# Designing a minibinder against the cysteine protease Prp

The target is the ribosomal processing cysteine protease Prp from Porcincola intestinalis, or possibly one domain of it. Its binding site is almost entirely helical and mixes hydrophobic residues with polar and charged ones.

Target sequence: MIRIQLYKSGDDFLGFECKGHAGAGDGEYDLICNSVSVLTINTANAIESLTETAFSEEEKPEGGYLKVVLSSPKDHDAQLLMRAMVLGLEQIAGNYPDYIRIQKREVNP

The starting design, a minibinder of 78 residues: GKIDLSGFSDEELIFGAAFSVALYVLLKGEDPDDEEAVRRALSEFYPEDSVERVFSDPELLSAVVRMAREAYEAVRNS

Co-folded model of the target and the binder:
Amino acid sequence: MIRIQLYKSGDDFLGFECKGHAGAGDGEYDLICNSVSVLTINTANAIESLTETAFSEEEKPEGGYLKVVLSSPKDHDAQLLMRAMVLGLEQIAGNYPDYIRIQKREVNP
Amino acid sequence: GKIDLSGFSDEELIFGAAFSVALYVLLKGEDPDDEEAVRRALSEFYPEDSVERVFSDPELLSAVVRMAREAYEAVRNS
């Protein structure tokens, strides 16, 4: 089971935590893991290379864990990239509900 | 770091490449049907051999562009 937490404040995405997206040599599960990895890693890479927004990133040595927290979540370009990632993840979760779960968490100031 | 697509099936590659194109052209205000913009987008996220895998196969490139257009429109309309 791939588990994703999306950190929100109102309409803004502040970051995310993704677990269990390391493939295991199982055909359909590997496809989903690769797709989730691409969405999450490329979003982080795009924020880094194509926007001025800084972020913190945490990975675990065993793999299958990624956490990203934006330093400046009010940036329009960073929010565009986060929304694109979320739409893609929600599509995957809608098609494969047994493999992936997304939880949105409101973060209070 | 850049994601290496060399171990991906065509289905996985098309999905990843299309998403990357959509992200890039949305930020740059470009068109996912612009082949030069597609090449720049893929080069931003992937190593050269992965970019050439897409551009050397017209059916892969067509699938990437079609899916990128769909993703681009979905984000714009959200």

All structures and outcomes here are predicted by a model, and none has been checked by experiment. Each trial mutates the current lead, meaning the best design so far, and is compared with it.

## Trial 1

What happens with L23H in the binder's first helix and Y46S in a loop?

Prediction: The design ranks far lower. Binder Leu23 originally rests against target Leu81, and binder Tyr46 hydrogen-bonds to target Asn42. The mutant cannot be placed reliably on the target. Polar histidine may suit the leucine poorly, and serine may be too short for the bond, but the effects cannot be separated.

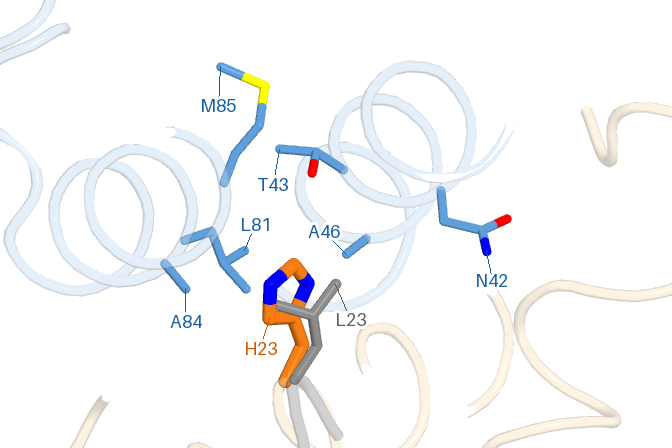
L23H near target Asn42, Leu81 and Met85, with the old side chain gray, the new one orange and target residues blue. Only one of the repeated predictions is pictured each time, with dashes for its possible hydrogen bonds; the description keeps to bonds found in a majority of the models.

## Trial 2

How does V75A, in the fourth helix, fare?

Prediction: It ranks far lower. Binder Val75 sits against target Ala84 and Leu87, whereas alanine only grazes Leu87. Removing two methyl groups probably leaves this hydrophobic patch poorly covered.

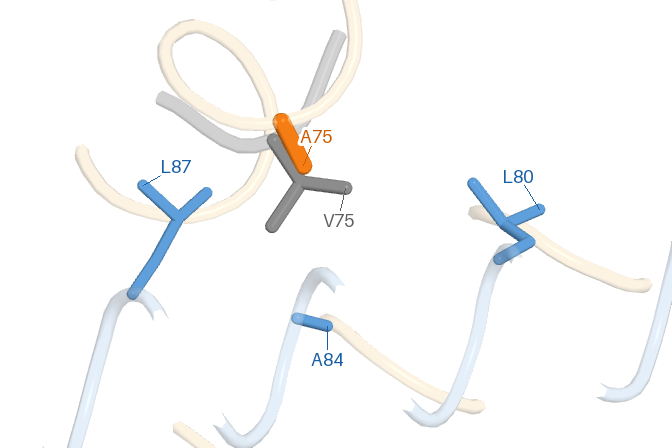
V75A beside target Leu80, Ala84 and Leu87.

## Trial 3

What follows from F15Y in the first helix with E44K in the second?

Prediction: The pair ranks much lower. Tyrosine keeps binder Phe15's contacts with target Ser35, Leu39 and Ile92. Lysine finds no lasting partner, giving up binder Glu44's hydrogen bond to target Ser49 and its contact with Leu50. Either that loss or a hydroxyl among hydrophobic neighbors could be responsible.

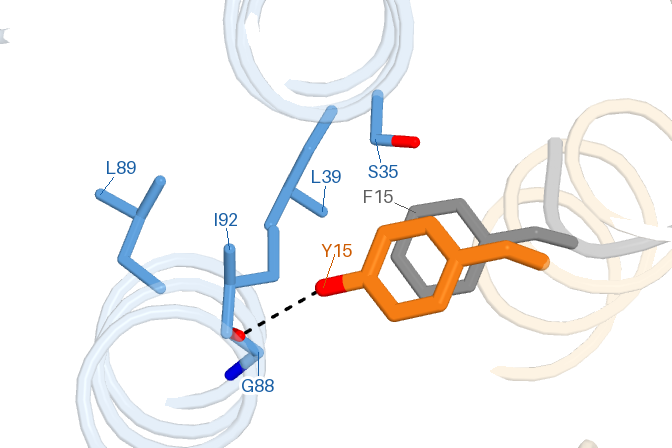
F15Y among target Ser35, Leu39 and Ile92.

## Trial 4

What does the loop mutation Y46N do alone?

Prediction: The result ranks far lower, and its binding arrangement is uncertain. Asparagine can form hydrogen bonds, but it is much shorter than binder Tyr46 and plausibly cannot reach target Asn42.

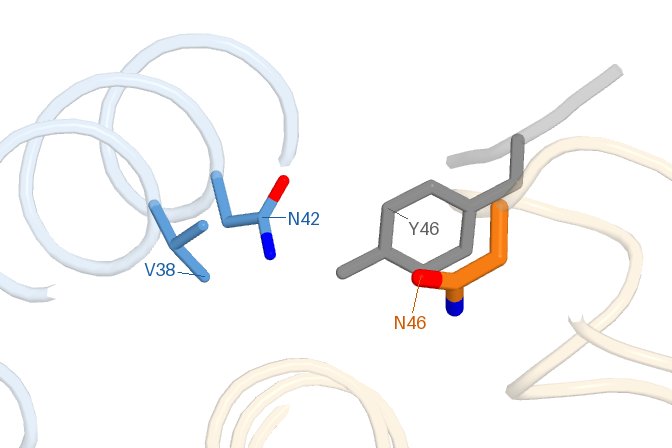
Y46N with target Val38 and Asn42.

## Trial 5

How do I3L in the N-terminal loop and F15A in the first helix affect the design?

Prediction: Together they rank lower. Binder Ile3 touches target Val38 and Ile41, while leucine keeps only Val38. Alanine loses binder Phe15's packing against target Ser35, Leu39 and Ile92. Both mutations reduce hydrophobic contact, and a new contact between binder Tyr24 and target Leu50 apparently does not compensate.

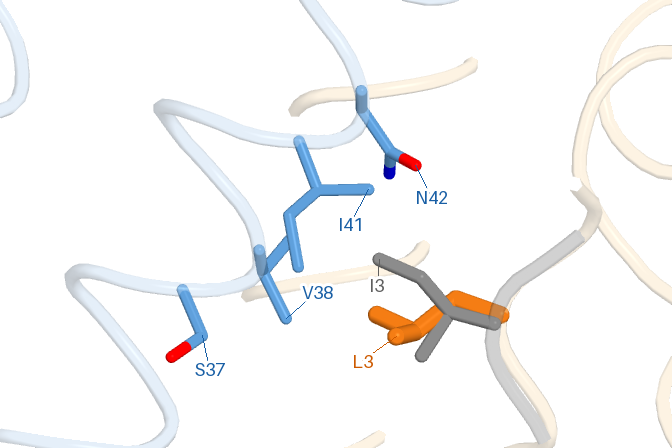
I3L beside target Val38 and Ile41.

## Trial 6

What if the first helix carries F19V and L27F?

Prediction: This variant ranks far lower. In the current lead, binder Phe19 meets target Leu39, Ala84 and Met85, and binder Leu27 meets target Leu50, Asp77 and Leu81. No trustworthy complex emerges for the mutant. Valine might leave a gap, or the new ring might crowd its neighbors.

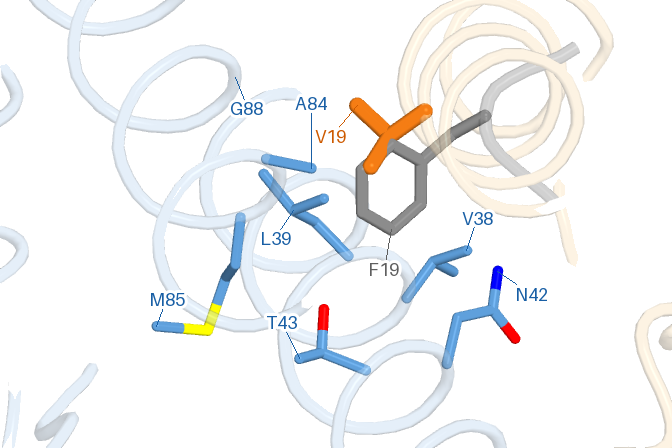
F19V among target Leu39, Ala84 and Met85.

## Trial 7

Where does the combination of I3V and F19Y rank?

Prediction: It ranks about the same, so the starting design stays. In the binder's loop, Val3 keeps target Ile41 but loses Val38. In its first helix, Tyr19 keeps target Leu39 but loses Ala84 and Met85. The thinner contacts do not explain the unchanged rank, though both mutations are chemically conservative.

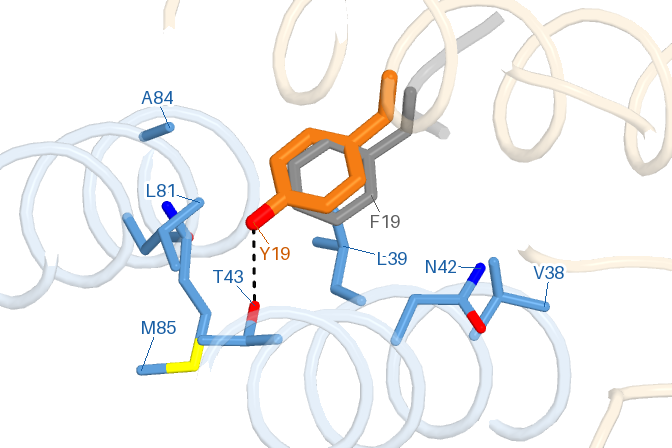
F19Y near target Leu39, Asn42, Ala84 and Met85.

## Trial 8

What is the effect of L27V in the first helix?

Prediction: The design ranks higher and becomes the current lead, carrying L27V forward. Valine touches the same target residues as leucine: Leu50, Asp77 and Leu81. Elsewhere, binder Phe19 gains target Asn42, binder Tyr24 replaces Glu44 against target Leu50, and binder Phe45 trades target Asn42 for Asn45. The shorter hydrophobic side chain may let the helix settle more comfortably.

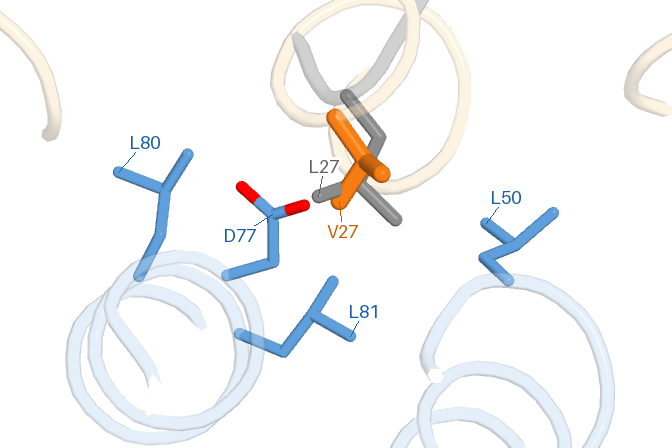
L27V with target Leu50, Asp77, Leu80 and Leu81.

## Trial 9

How do E12A and L23M, both in the first helix, fare?

Prediction: They rank far higher, and both join L27V in the current lead. Binder Glu12 lies against target Leu31 and Asn34 and hydrogen-bonds to the latter, while alanine only brushes that area. Binder Leu23 touches target Asn42 and Leu81, whereas methionine reaches Thr43, Leu81, Ala84 and Met85.

Binder Phe15 and Phe19 both gain target Gly88, and Phe19 also exchanges target Asn42 and Met85 for Leu87. Binder Leu26 loosens from target Leu80. Flexible, unbranched methionine plausibly fits better between the target's helices, although this trial isolates neither mutation.

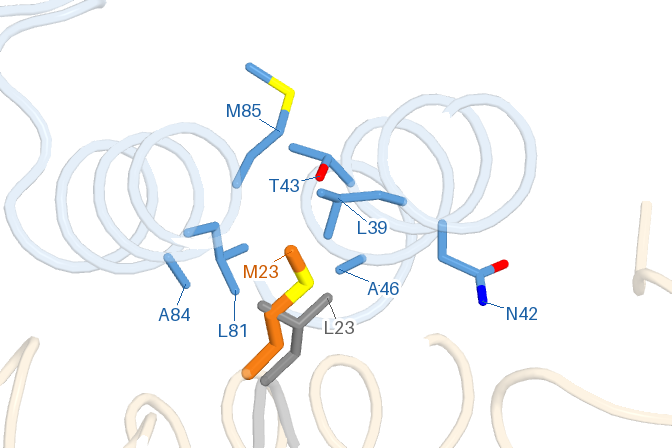
L23M among target Thr43, Leu81, Ala84 and Met85.

## Trial 10

What happens when the loop carries Y46E?

Prediction: The mutant ranks lower. Glutamate preserves the hydrogen bond to target Asn42 but lacks tyrosine's contact with Val38. Binder Ile3 also leaves target Val38, binder Gly1 loses its backbone hydrogen bond to target Asn45, and binder Phe45 shifts from target Asn42 to Leu50. The bond alone seems insufficient, suggesting that the ring contributes too.

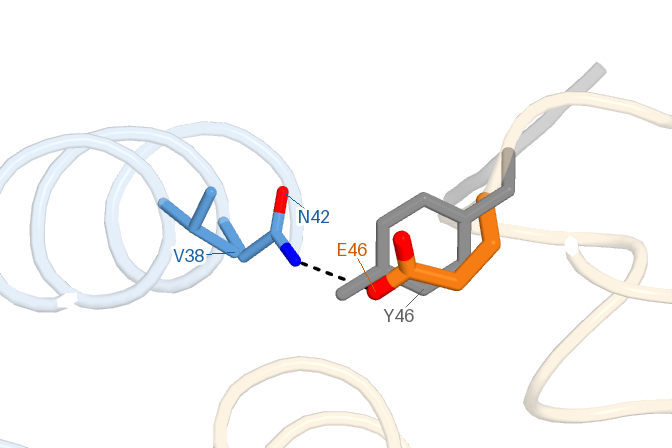
Y46E beside target Val38 and Asn42.

## Trial 11

What do F15S and L26W do in the first helix?

Prediction: The design ranks far lower. Binder Phe15 had covered target Ser35, Leu39, Gly88 and Ile92, while binder Leu26 only skimmed target Leu80 and Ala84. The mutant's placement is too uncertain to interpret. Small, polar serine probably forfeits the ring's packing, and bulky tryptophan may add a clash.

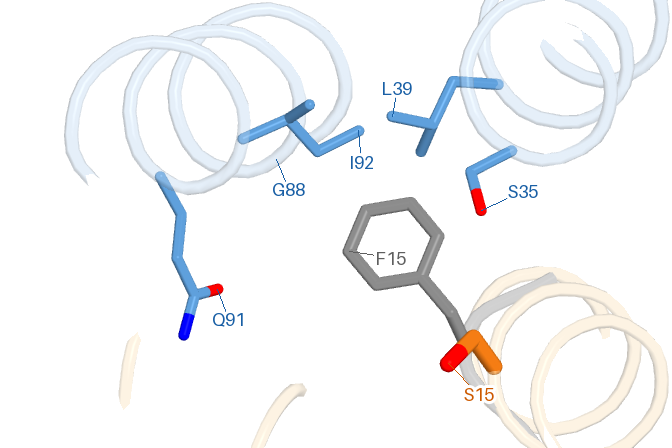
F15S with target Ser35, Leu39, Gly88 and Ile92.

## Trial 12

How does F45A, in the second helix, compare?

Prediction: Its rank is essentially unchanged, and the mutation is not kept. Binder Phe45 lies across target Asn42, Asn45 and Ala46, while alanine scarcely reaches Asn42. Binder Tyr46 now packs against target Asn42 and may compensate. A large ring on a fairly polar surface can apparently be dispensable.

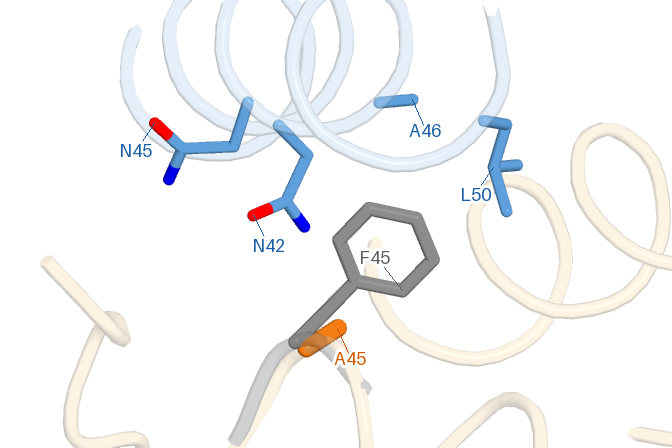
F45A near target Asn42, Asn45 and Ala46.

## Trial 13

What comes of F8H in the N-terminal loop?

Prediction: It ranks lower. Histidine contacts target Asn34 just as phenylalanine does, but binder Tyr46 loses target Val38. The more polar ring may disturb nearby hydrophobic packing, though its own contacts offer no explanation.

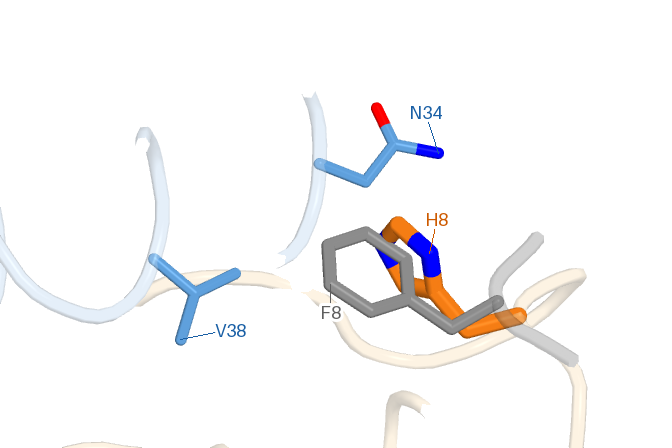
F8H beside target Asn34 and Val38.

## Trial 14

Where do F15A and M23L, both in the first helix, leave the design?

Prediction: They leave it ranked far lower. Binder Ala15 has no stable contact where the ring met target Ser35, Leu39, Gly88 and Ile92. Binder Leu23 retains only target Leu81. Binder Phe19 slips from target Leu87 and Gly88 to Met85, and binder Tyr46 loses target Val38, while binder Ser78 gains target Leu87. Reduced packing along the helix is the likely cause, with each mutation's share unknown.

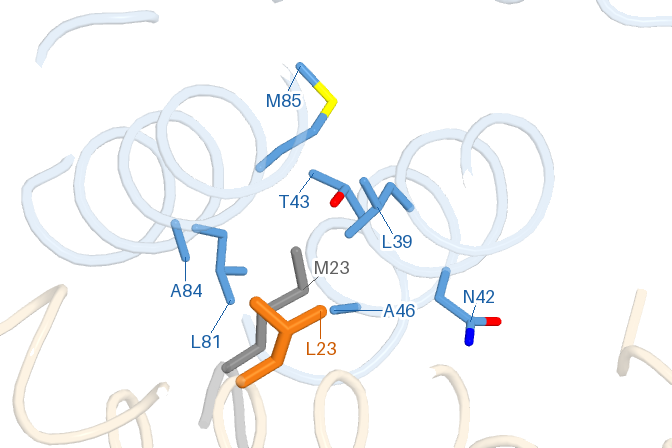
M23L among target Thr43, Leu81, Ala84 and Met85.

## Trial 15

What results from A12E in the first helix with V75A in the fourth?

Prediction: The combination ranks lower. Binder Glu12 regains target Leu31 and Asn34, including the hydrogen bond. Binder Ala75 keeps target Ala84 but loses valine's packing and backbone hydrogen bond with target Arg83. Binder Tyr46 also loses target Val38. Trial 2 makes V75A the likelier cause, and the restored bond does not offset the losses.

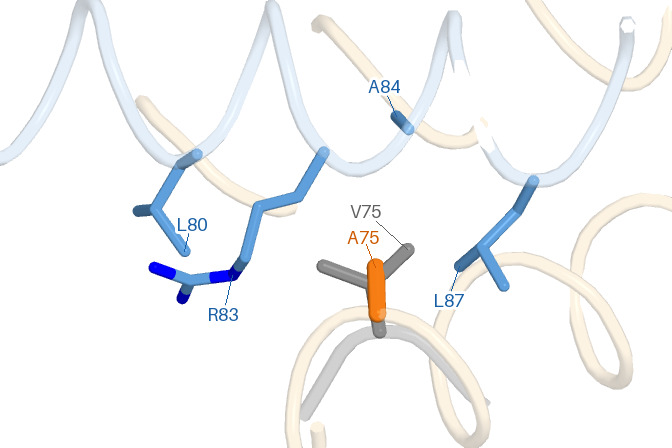
V75A with target Arg83, Ala84 and Leu87.

## Trial 16

How does the design respond to A74G in the fourth helix?

Prediction: It ranks about level with the current lead, which is retained. Binder Ala74 rests on target Leu87, and glycine makes only glancing contact there. This methyl group appears to contribute little.

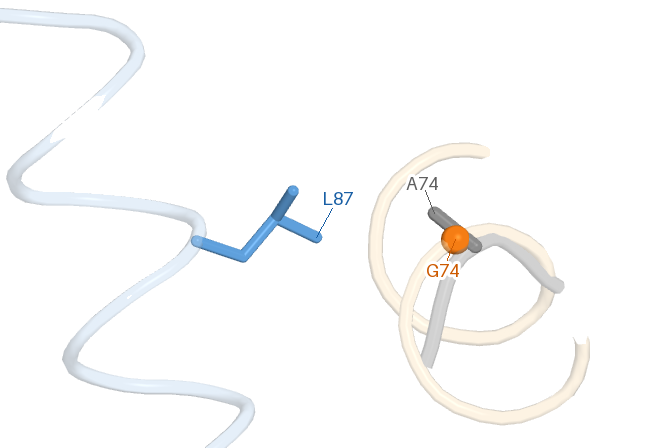
A74G beside target Leu87.

## Trial 17

What happens when M23L and V75A are combined?

Prediction: The pair ranks far lower. In the binder's first helix, Leu23 touches target Asn42 and Leu81, giving up Thr43, Ala84 and Met85. In its fourth, Ala75 again loses target Arg83. Binder Phe19 and Ala74 lose target Leu87, and binder Tyr46 loses target Val38, although binder Leu26 gains target Leu80. Trial 15 shares V75A and falls less, suggesting that binder Met23 matters more than Ala12.

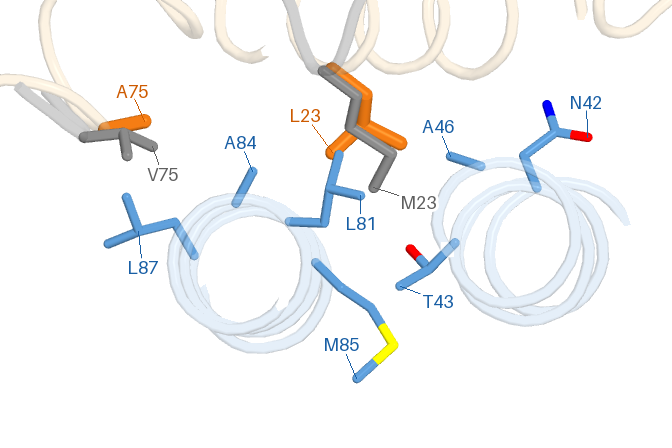
M23L and V75A with target Thr43, Leu81, Ala84, Met85 and Leu87.

## What the target wants from a binder

The best design comes from trial 9. It carries E12A, L23M and L27V, ranks far higher than the start and has a confidently predicted interface.

Final sequence: GKIDLSGFSDEALIFGAAFSVAMYVLVKGEDPDDEEAVRRALSEFYPEDSVERVFSDPELLSAVVRMAREAYEAVRNS

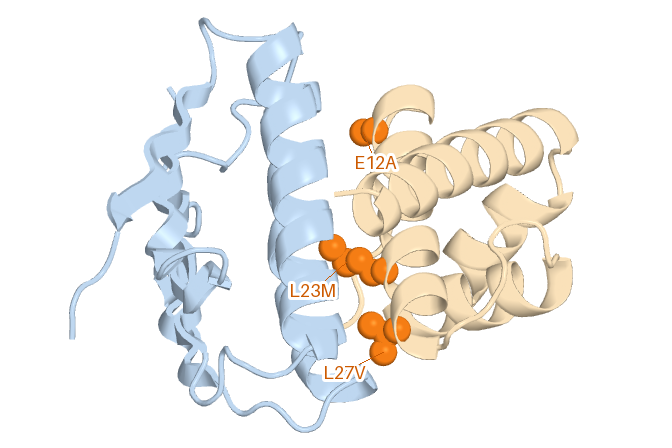
The final complex, with the target pale blue, the binder pale orange and the side chains changed by E12A, L23M and L27V as orange spheres.

The predictions favor a binder whose first helix lays well-fitted hydrophobic side chains along the target's helices. That means phenylalanine at position 15 against target Leu39, Gly88 and Ile92, methionine at 23 reaching target Thr43, Leu81, Ala84 and Met85, and compact valine at 27 beside target Leu50 and Leu81. Binder position 19 appears to accept phenylalanine or tyrosine. Of these preferences, only Val27 is isolated by a single mutation; the rest are inferred from pairs.

Beyond that helix, the predictions favor binder Val75 against target Arg83 and Ala84, phenylalanine over histidine at binder position 8, and binder Tyr46, which combines a hydrogen bond to target Asn42 with packing against Val38. Binder positions 45 and 74 tolerate smaller residues, and position 12 does not seem to need its hydrogen bond.

The changes to avoid, on these predictions, are shrinking binder positions 15 or 75, returning position 23 to leucine, and replacing Tyr46 with a shorter polar or charged residue.